# Mutating an antibody Fv against a Sorangium cellulosum cupin

The target is a cupin type-2 domain-containing protein from Sorangium cellulosum.

Target sequence: MTAVALGGCADAPGSAGTHAGEEGHEGGGQARVTTLLTEPLGAAPGLEARVLTVELPPGSSSPAHRHPGQIFAYVLEGTVLTGLDGQPPVRYTQGQTWSEAPGQLHSVSRNESATAPAKLLVFFVTEPGKPVVEPAP

Starting Fv, numbered sequentially along each chain: VH: QVQLVQSGAEVKKPGASVKVSCKASGYTFTDYNMQWVRQAPGQGLEWMGEIFPINGNTEYTENFKDRVTMTRDTSTSTVYMELSSLRSEDTAVYYCARDNEKLSGAGTLDVWGQGTLVTVSS VL: DIQMTQSPSSLSASVGDRVTITCGASENIRNYLNWYQQKPGKAPKLLIYGADNLADGVPSRFSGSGSGTDFTLTISSLQPEDFATYYCQNIRTYPATFGQGTKVEIK

In silico complex, binder last:
Amino acid sequence: MTAVALGGCADAPGSAGTHAGEEGHEGGGQARVTTLLTEPLGAAPGLEARVLTVELPPGSSSPAHRHPGQIFAYVLEGTVLTGLDGQPPVRYTQGQTWSEAPGQLHSVSRNESATAPAKLLVFFVTEPGKPVVEPAP
Amino acid sequence: QVQLVQSGAEVKKPGASVKVSCKASGYTFTDYNMQWVRQAPGQGLEWMGEIFPINGNTEYTENFKDRVTMTRDTSTSTVYMELSSLRSEDTAVYYCARDNEKLSGAGTLDVWGQGTLVTVSS
Amino acid sequence: DIQMTQSPSSLSASVGDRVTITCGASENIRNYLNWYQQKPGKAPKLLIYGADNLADGVPSRFSGSGSGTDFTLTISSLQPEDFATYYCQNIRTYPATFGQGTKVEIK
């Protein structure tokens, strides 16, 4: 993988690709993204919120990427190693959280378990139609 | 019993490469990650990086990422660490160690190989 | 990188003494800290994991404590086989850095 992503990578099926209830990724090492909810933000016209789950297979890594909107992440299960910008990557386990500002580089995204998947609950706030991830240059 | 057995000592010249093997036995090889740590003579421990035997993914420290390659062979339950462009300061004992994530999450090294002395000299 | 600073760098003690070694992290690492024992010419051996959990086969005279940035390894009654170098390790972030070591010598 990594190689198969046309830079658009994991889970970025474009504006219509994310939808509640299903994910479309294949290949043993790829993250799987499932959109659970997409709603306009009444308190912030012009923005929408998406609630996603992201499942990382054992020992998987995602390519470096950016998000065009604000990300809030919560670890549902397992352990992930998350590196943002030039910061040392940090291990997050169940119940722990982090956030990513719009356009911030997500340089390291890895499931450190040899045998168990990791699963995140993700809150994504962005302009309607934006992809969940954009390739890093 | 769980055991990591490393290849024997090596003497190299500056600019050469060295490849150290680490053969695992007594457990399911792909169930545990493997890390490499080195120790220069009279010095402390320096973490080098890790490999996931199940898929071959690796992570290296910045100091080594341009010179180190870790690989594995699941059919022989063996990991390899190759360090290129050797310098005299690479003289050290190189250890492989098993990462037992069940103890406190990833990063806990519960079983170590015996170490491989690599000497780099003109 | 997170720096791990051990104190003291070395100490001399007699059999039966209580020995205390500290490890400070440059950033909060919660309880993601391990301790290892290394005897001359041997590989390190896991002693304490997750700050305060005794590894299998390790005598109960060893204990660990602390969280955040300040950690302690204690040997309640030093035995002849405990003369070794002790290392702490950060496992919250990468690289998983070690302290510089504390050598415990016989007085």

All structures and binding effects here were predicted by computation, and none was measured.

## Step 1: VH Glu59Thr

VH Glu59, in CDR-H2, lay against target Arg110. With threonine there, the design ranked about the same, so the mutation was not kept. Threonine hydrogen-bonded to Arg110, apparently a fair exchange for the acid's contact.

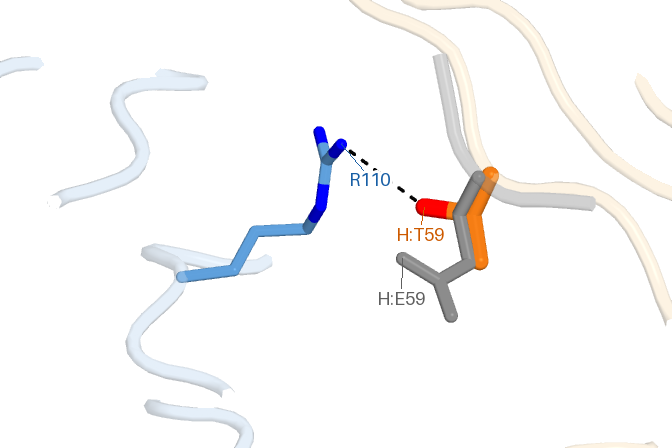
VH Glu59Thr beside target Arg110, with the old side chain gray, the new one orange and target residues blue. In every panel, a dashed line is a polar contact in that particular model; the text follows the consensus of the predictions, so the two can differ.

## Step 2: VL Tyr32His

VL Tyr32, in CDR-L1, hydrogen-bonded to target Thr93. Histidine made a far poorer predicted binder and was dropped. The complex could not be modelled reliably, so the cause is uncertain.

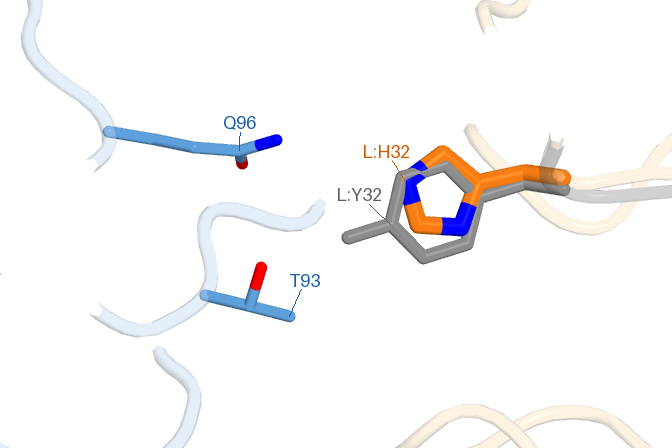
VL Tyr32His with target Thr93 and Gln96.

## Step 3: VH Ile54Leu

VH Ile54, in CDR-H2, only grazed target Ala114. Predicted affinity fell sharply with leucine, and isoleucine stayed. No dependable binding arrangement emerged, and so light an original contact does not explain the loss.

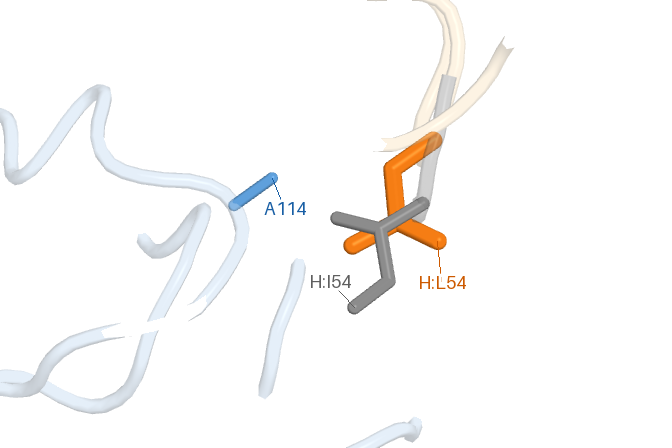
VH Ile54Leu near target Ala114.

## Step 4: VL Tyr94Leu

VL Tyr94, in CDR-L3, rested on target Leu81 and Pro89, made a backbone hydrogen bond with Pro89, and hydrogen-bonded to target Arg91 and Glu112. Leucine brought a predicted gain, making this the best design so far.

It kept the Leu81 contact and the backbone bond but gave up the rest, while VH Glu101 lost its bond to target Thr115. A purely nonpolar side chain may suit this spot because a hydroxyl's bonds do not always repay the cost of shedding water.

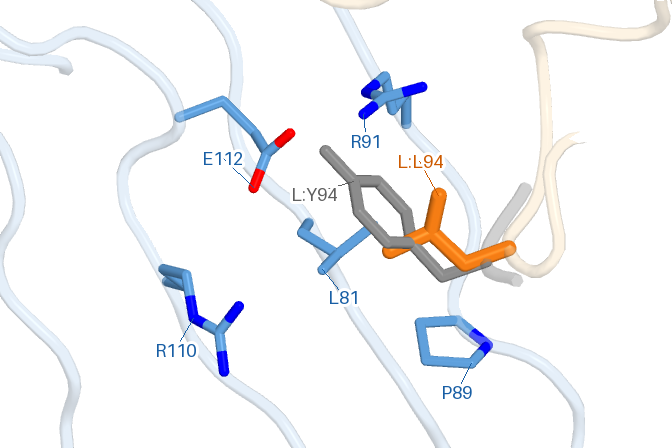
VL Tyr94Leu among target Leu81, Pro89, Arg91, Arg110 and Glu112.

## Step 5: VH Met34Ile

VH Met34, in CDR-H1, had no lasting contact with the target. Isoleucine left the ranking essentially unchanged and was not adopted. It made no steady contact either, so the target probably sensed little difference.

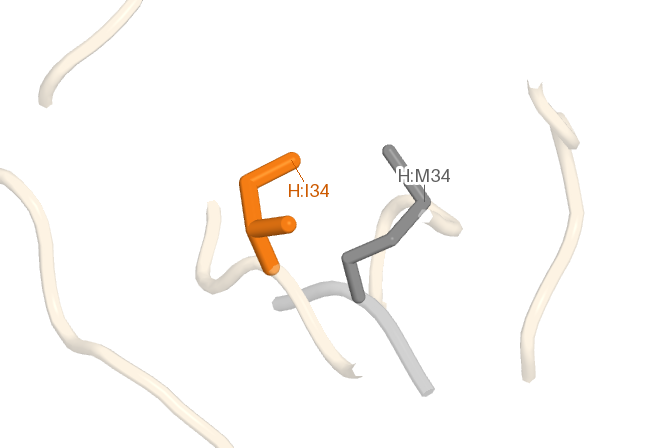
VH Met34Ile, with no target residue close enough to draw.

## Step 6: VL Tyr32Val

VL Tyr32 now leaned on target Thr93 and hydrogen-bonded to it and to target Gln96. The valine design ranked worse and was discarded. Short and nonpolar, valine lost these contacts, which probably explains the decline. The VH Thr58 backbone also lost a bond to target Arg110, and VH Ala106 lost touch with target Glu112.

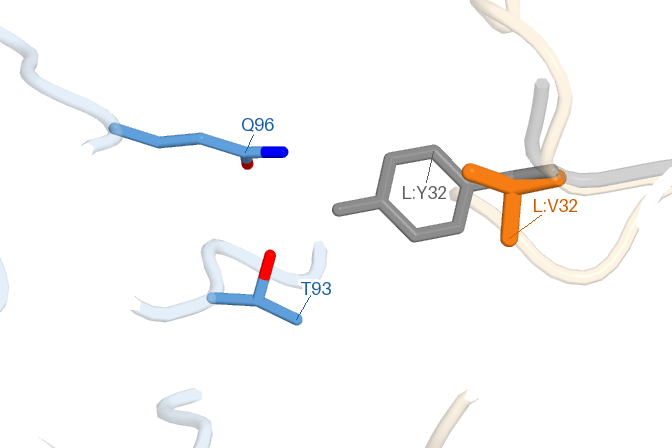
VL Tyr32Val with target Thr93 and Gln96.

## Step 7: VH Glu59Asp

In the best design so far, VH Glu59 formed a salt bridge with target Arg110. Shortening it to aspartate barely moved predicted affinity, so glutamate remained. The bridge survived, although the acid sat near the like-charged target Glu112 and the VH Thr58 backbone bond disappeared. Arg110 seems to accept several polar partners.

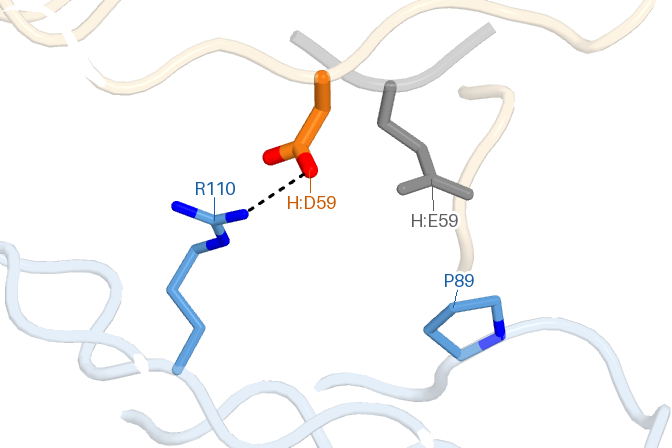
VH Glu59Asp with target Pro89 and Arg110.

## Step 8: VL Leu94Phe

VL Leu94 touched target Leu81 and shared a backbone bond with target Pro89. Phenylalanine gave neither a clear predicted gain nor a loss, and leucine was retained. The ring preserved both interactions and also lay against Pro89, while contacts elsewhere came and went. Since phenylalanine matched leucine, tyrosine's drawback was more likely its hydroxyl than its bulk.

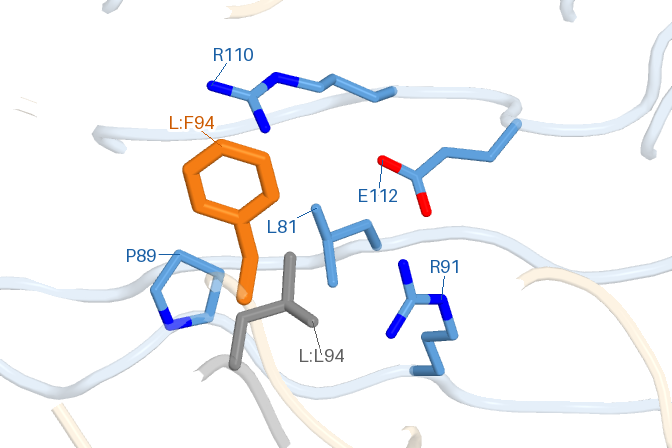
VL Leu94Phe among target Leu81, Pro89, Arg91, Arg110 and Glu112.

## Step 9: VH Gly107Pro

VH Gly107, in CDR-H3, just brushed target Arg91. Proline produced a predicted loss and was set aside.

Its ring pressed against Arg91, and the VH Gly105 backbone gained a bond to target Thr79. However, VH Glu101 lost its bond to the target Ala114 backbone, VH Ala106 left target Glu112, and VH Thr58 released target Arg110. Proline's rigidity may have forced the loop into a less suitable shape.

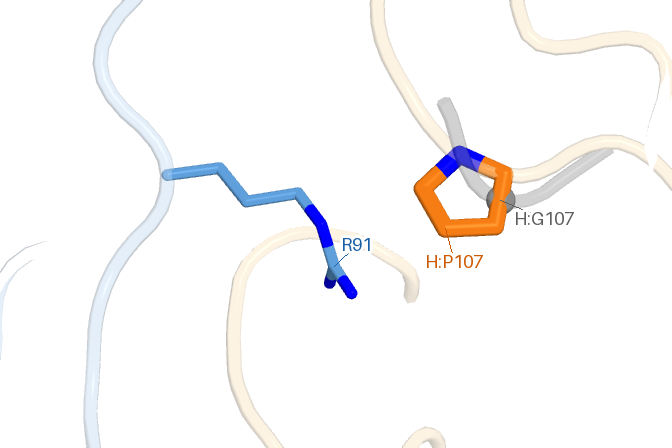
VH Gly107Pro beside target Arg91, with the old binder laid onto the new pose.

## Step 10: VL Thr93Val

VL Thr93, in CDR-L3, sat against target Val90. The valine version ranked about level and was not carried forward. Similar in shape, valine kept that contact and added one with target Pro88, suggesting that the hydroxyl mattered little here.

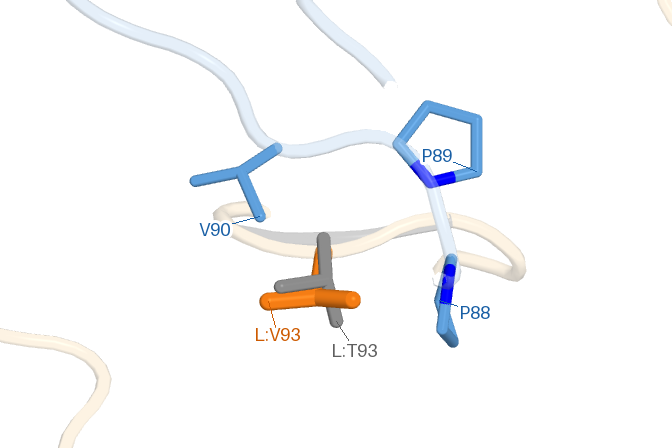
VL Thr93Val with target Pro88, Pro89 and Val90.

## Step 11: VH Phe52Leu

VH Phe52, in CDR-H2, contacted target Gly59, Arg110 and Glu112. Predicted affinity rose with leucine, which joined VL Leu94 in the best design so far.

Leucine only skimmed Gly59 and Glu112. VH Glu101 regained its bond to target Thr115 but lost the one to Ala114, and VH Ala106 slipped off Glu112. Perhaps the smaller side chain let the loops settle more comfortably against this polar surface.

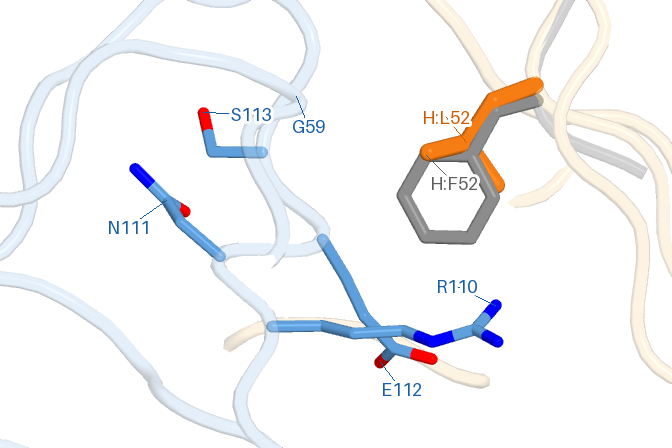
VH Phe52Leu with target Gly59, Arg110, Asn111, Glu112 and Ser113.

## Step 12: VL Tyr32His

VL Tyr32 by now both touched and hydrogen-bonded to target Thr93 and Gln96. This time histidine made little difference to the ranking, and tyrosine stayed.

Histidine kept a bond to Gln96, which valine could not offer. VL Arg92 gained a bond to Gln96 too, and VH Ile54 settled against target Ala114. The contrast with step 2 suggests that the intervening mutations changed what this position tolerated, though that earlier model was unreliable.

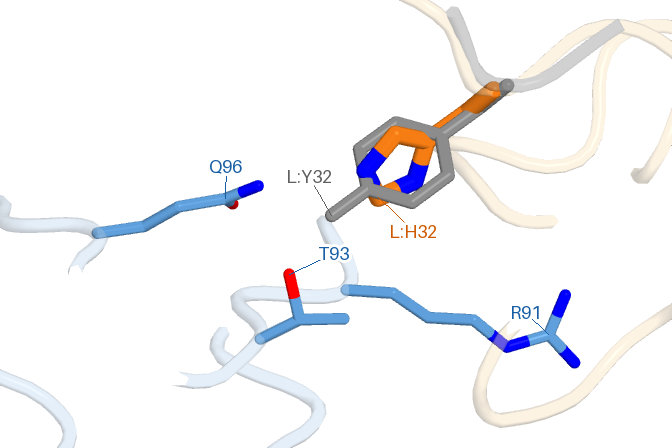
VL Tyr32His with target Arg91, Thr93 and Gln96.

## Step 13: VL Ala96Ser

VL Ala96, in CDR-L3, made no persistent contact with the target. The serine design was a better predicted binder and became the best design so far. Serine also stayed clear of the target, but VL Arg92 gained a hydrogen bond to target Gln96. The benefit was presumably indirect, perhaps through the loop's shape.

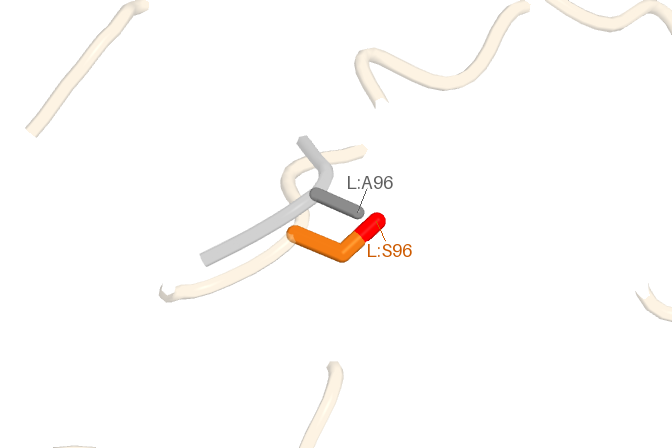
VL Ala96Ser, with no target residue near enough to show.

## Step 14: VH Ala106Gly

VH Ala106, in CDR-H3, lay against target Arg91 and hydrogen-bonded to it through the backbone. With glycine the design ranked better, and the mutation was carried forward.

The backbone bond persisted, and VL Tyr32 gained close contact with target Gln96. VH Glu50 lost a salt bridge to Arg91, while VH Leu52 and VH Asn57 loosened from target Gly59. These contacts do not explain the gain, but glycine's small size and flexibility may have eased the fit.

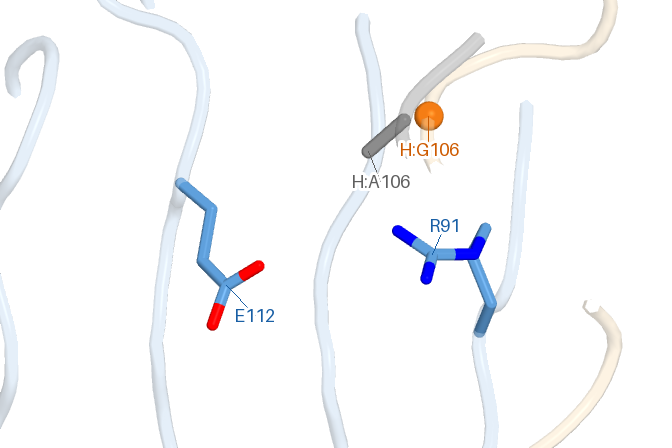
VH Ala106Gly with target Arg91 and Glu112.

## Step 15: VH Asn57Arg

VH Asn57, in CDR-H2, was now only faintly in touch with target Gly59. Predicted affinity held steady with arginine, which was not kept. It reached target Ser61, and VH Asn55 met target Gly27, but repulsion from nearby target Arg110 may have offset these additions.

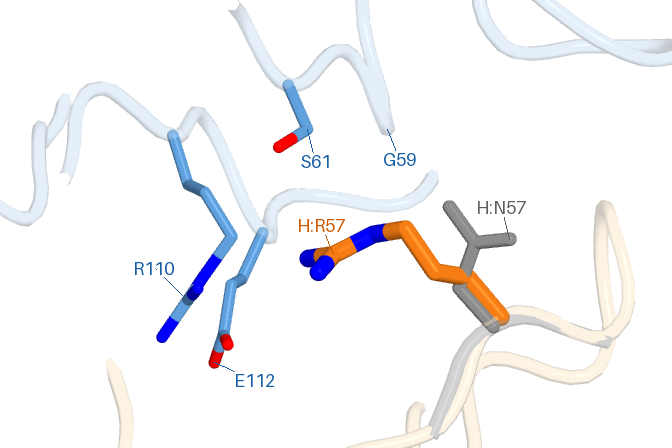
VH Asn57Arg with target Gly59, Ser61, Arg110 and Glu112.

## Step 16: VH Leu52Phe

VH Leu52 rested against target Glu112. Restoring phenylalanine gave a poorer predicted binder, so leucine remained. The ring again spanned target Gly59, Arg110 and Glu112. As in step 11, broader contact ranked worse, suggesting that it was too bulky for this spot.

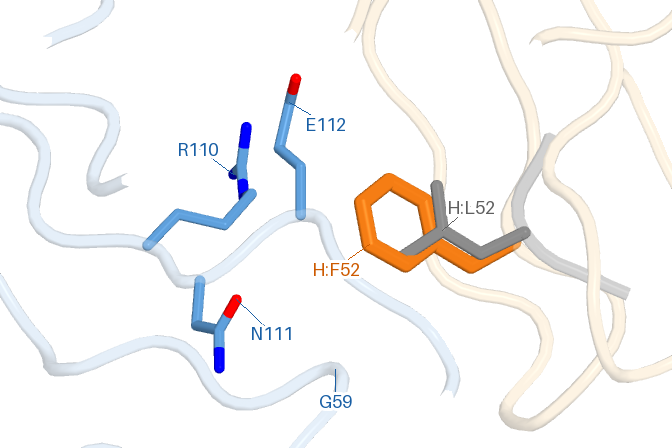
VH Leu52Phe with target Gly59, Arg110, Asn111 and Glu112.

## Step 17: VH Gly106Lys

VH Gly106 held target Arg91 through a backbone hydrogen bond. Lysine caused a large predicted loss and was rejected.

It kept that bond and contacted target Thr79, Arg91 and Glu112. Bonds from VH Glu50, VH Asn57 and VH Glu101 returned, while VL Tyr32 eased away from target Gln96. A long, positive side chain beside Arg91 probably brought crowding and repulsion, consistent with glycine outranking even alanine.

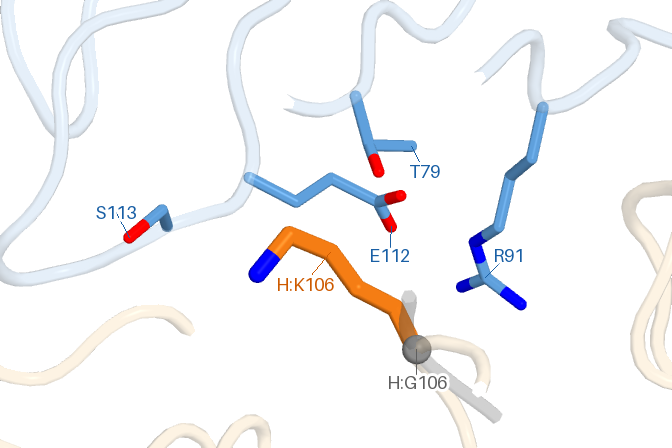
VH Gly106Lys with target Thr79, Arg91, Glu112 and Ser113.

## The final design

The best design overall carried VH Phe52Leu, VH Ala106Gly, VL Tyr94Leu and VL Ala96Ser. It ranked far better than the start, and its interface was predicted with confidence.

Final Fv: VH: QVQLVQSGAEVKKPGASVKVSCKASGYTFTDYNMQWVRQAPGQGLEWMGEILPINGNTEYTENFKDRVTMTRDTSTSTVYMELSSLRSEDTAVYYCARDNEKLSGGGTLDVWGQGTLVTVSS VL: DIQMTQSPSSLSASVGDRVTITCGASENIRNYLNWYQQKPGKAPKLLIYGADNLADGVPSRFSGSGSGTDFTLTISSLQPEDFATYYCQNIRTLPSTFGQGTKVEIK

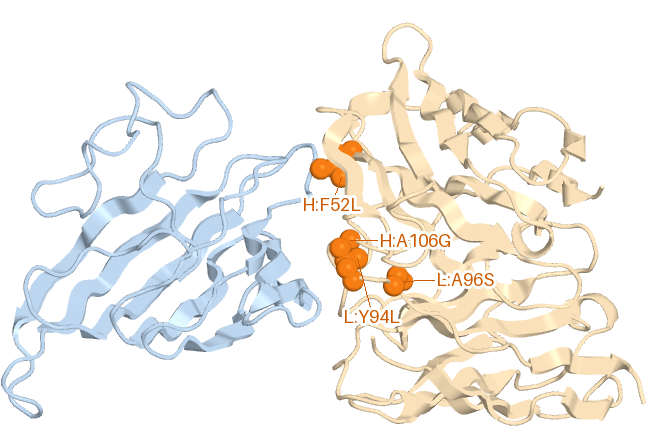
The final complex, with the target pale blue, the binder pale orange and side chains that differ from the start as orange spheres.

## What this target wants from a binder

The predictions favored an interface built on backbone hydrogen bonds, from VL Ile91, VL Arg92 and VH Gly106 to target Arg91, from VL Leu94 to target Pro89, and from VH Gly105 to target Thr79. VH Asn33 and VH Glu101 added polar contacts with the target's Glu112 to Thr115 loop, although neither was varied.

Among side chains, they favored leucine or phenylalanine at VL 94 against target Leu81, and leucine at VH 52 beside target Glu112. VL 32 did best with a hydrogen-bonding ring facing target Thr93 and Gln96, most dependably tyrosine. VH 59 accepted an acid or threonine opposite target Arg110, and VL 93 accepted threonine or valine against target Val90. Glycine was preferred at VH 106 and VH 107, and serine at VL 96.

The predictions argued against lysine at VH 106, proline at VH 107, phenylalanine at VH 52, tyrosine at VL 94, valine at VL 32 and, with less certainty, leucine at VH 54. Extra contact alone did not raise predicted affinity, and most of the retained mutations made a side chain smaller.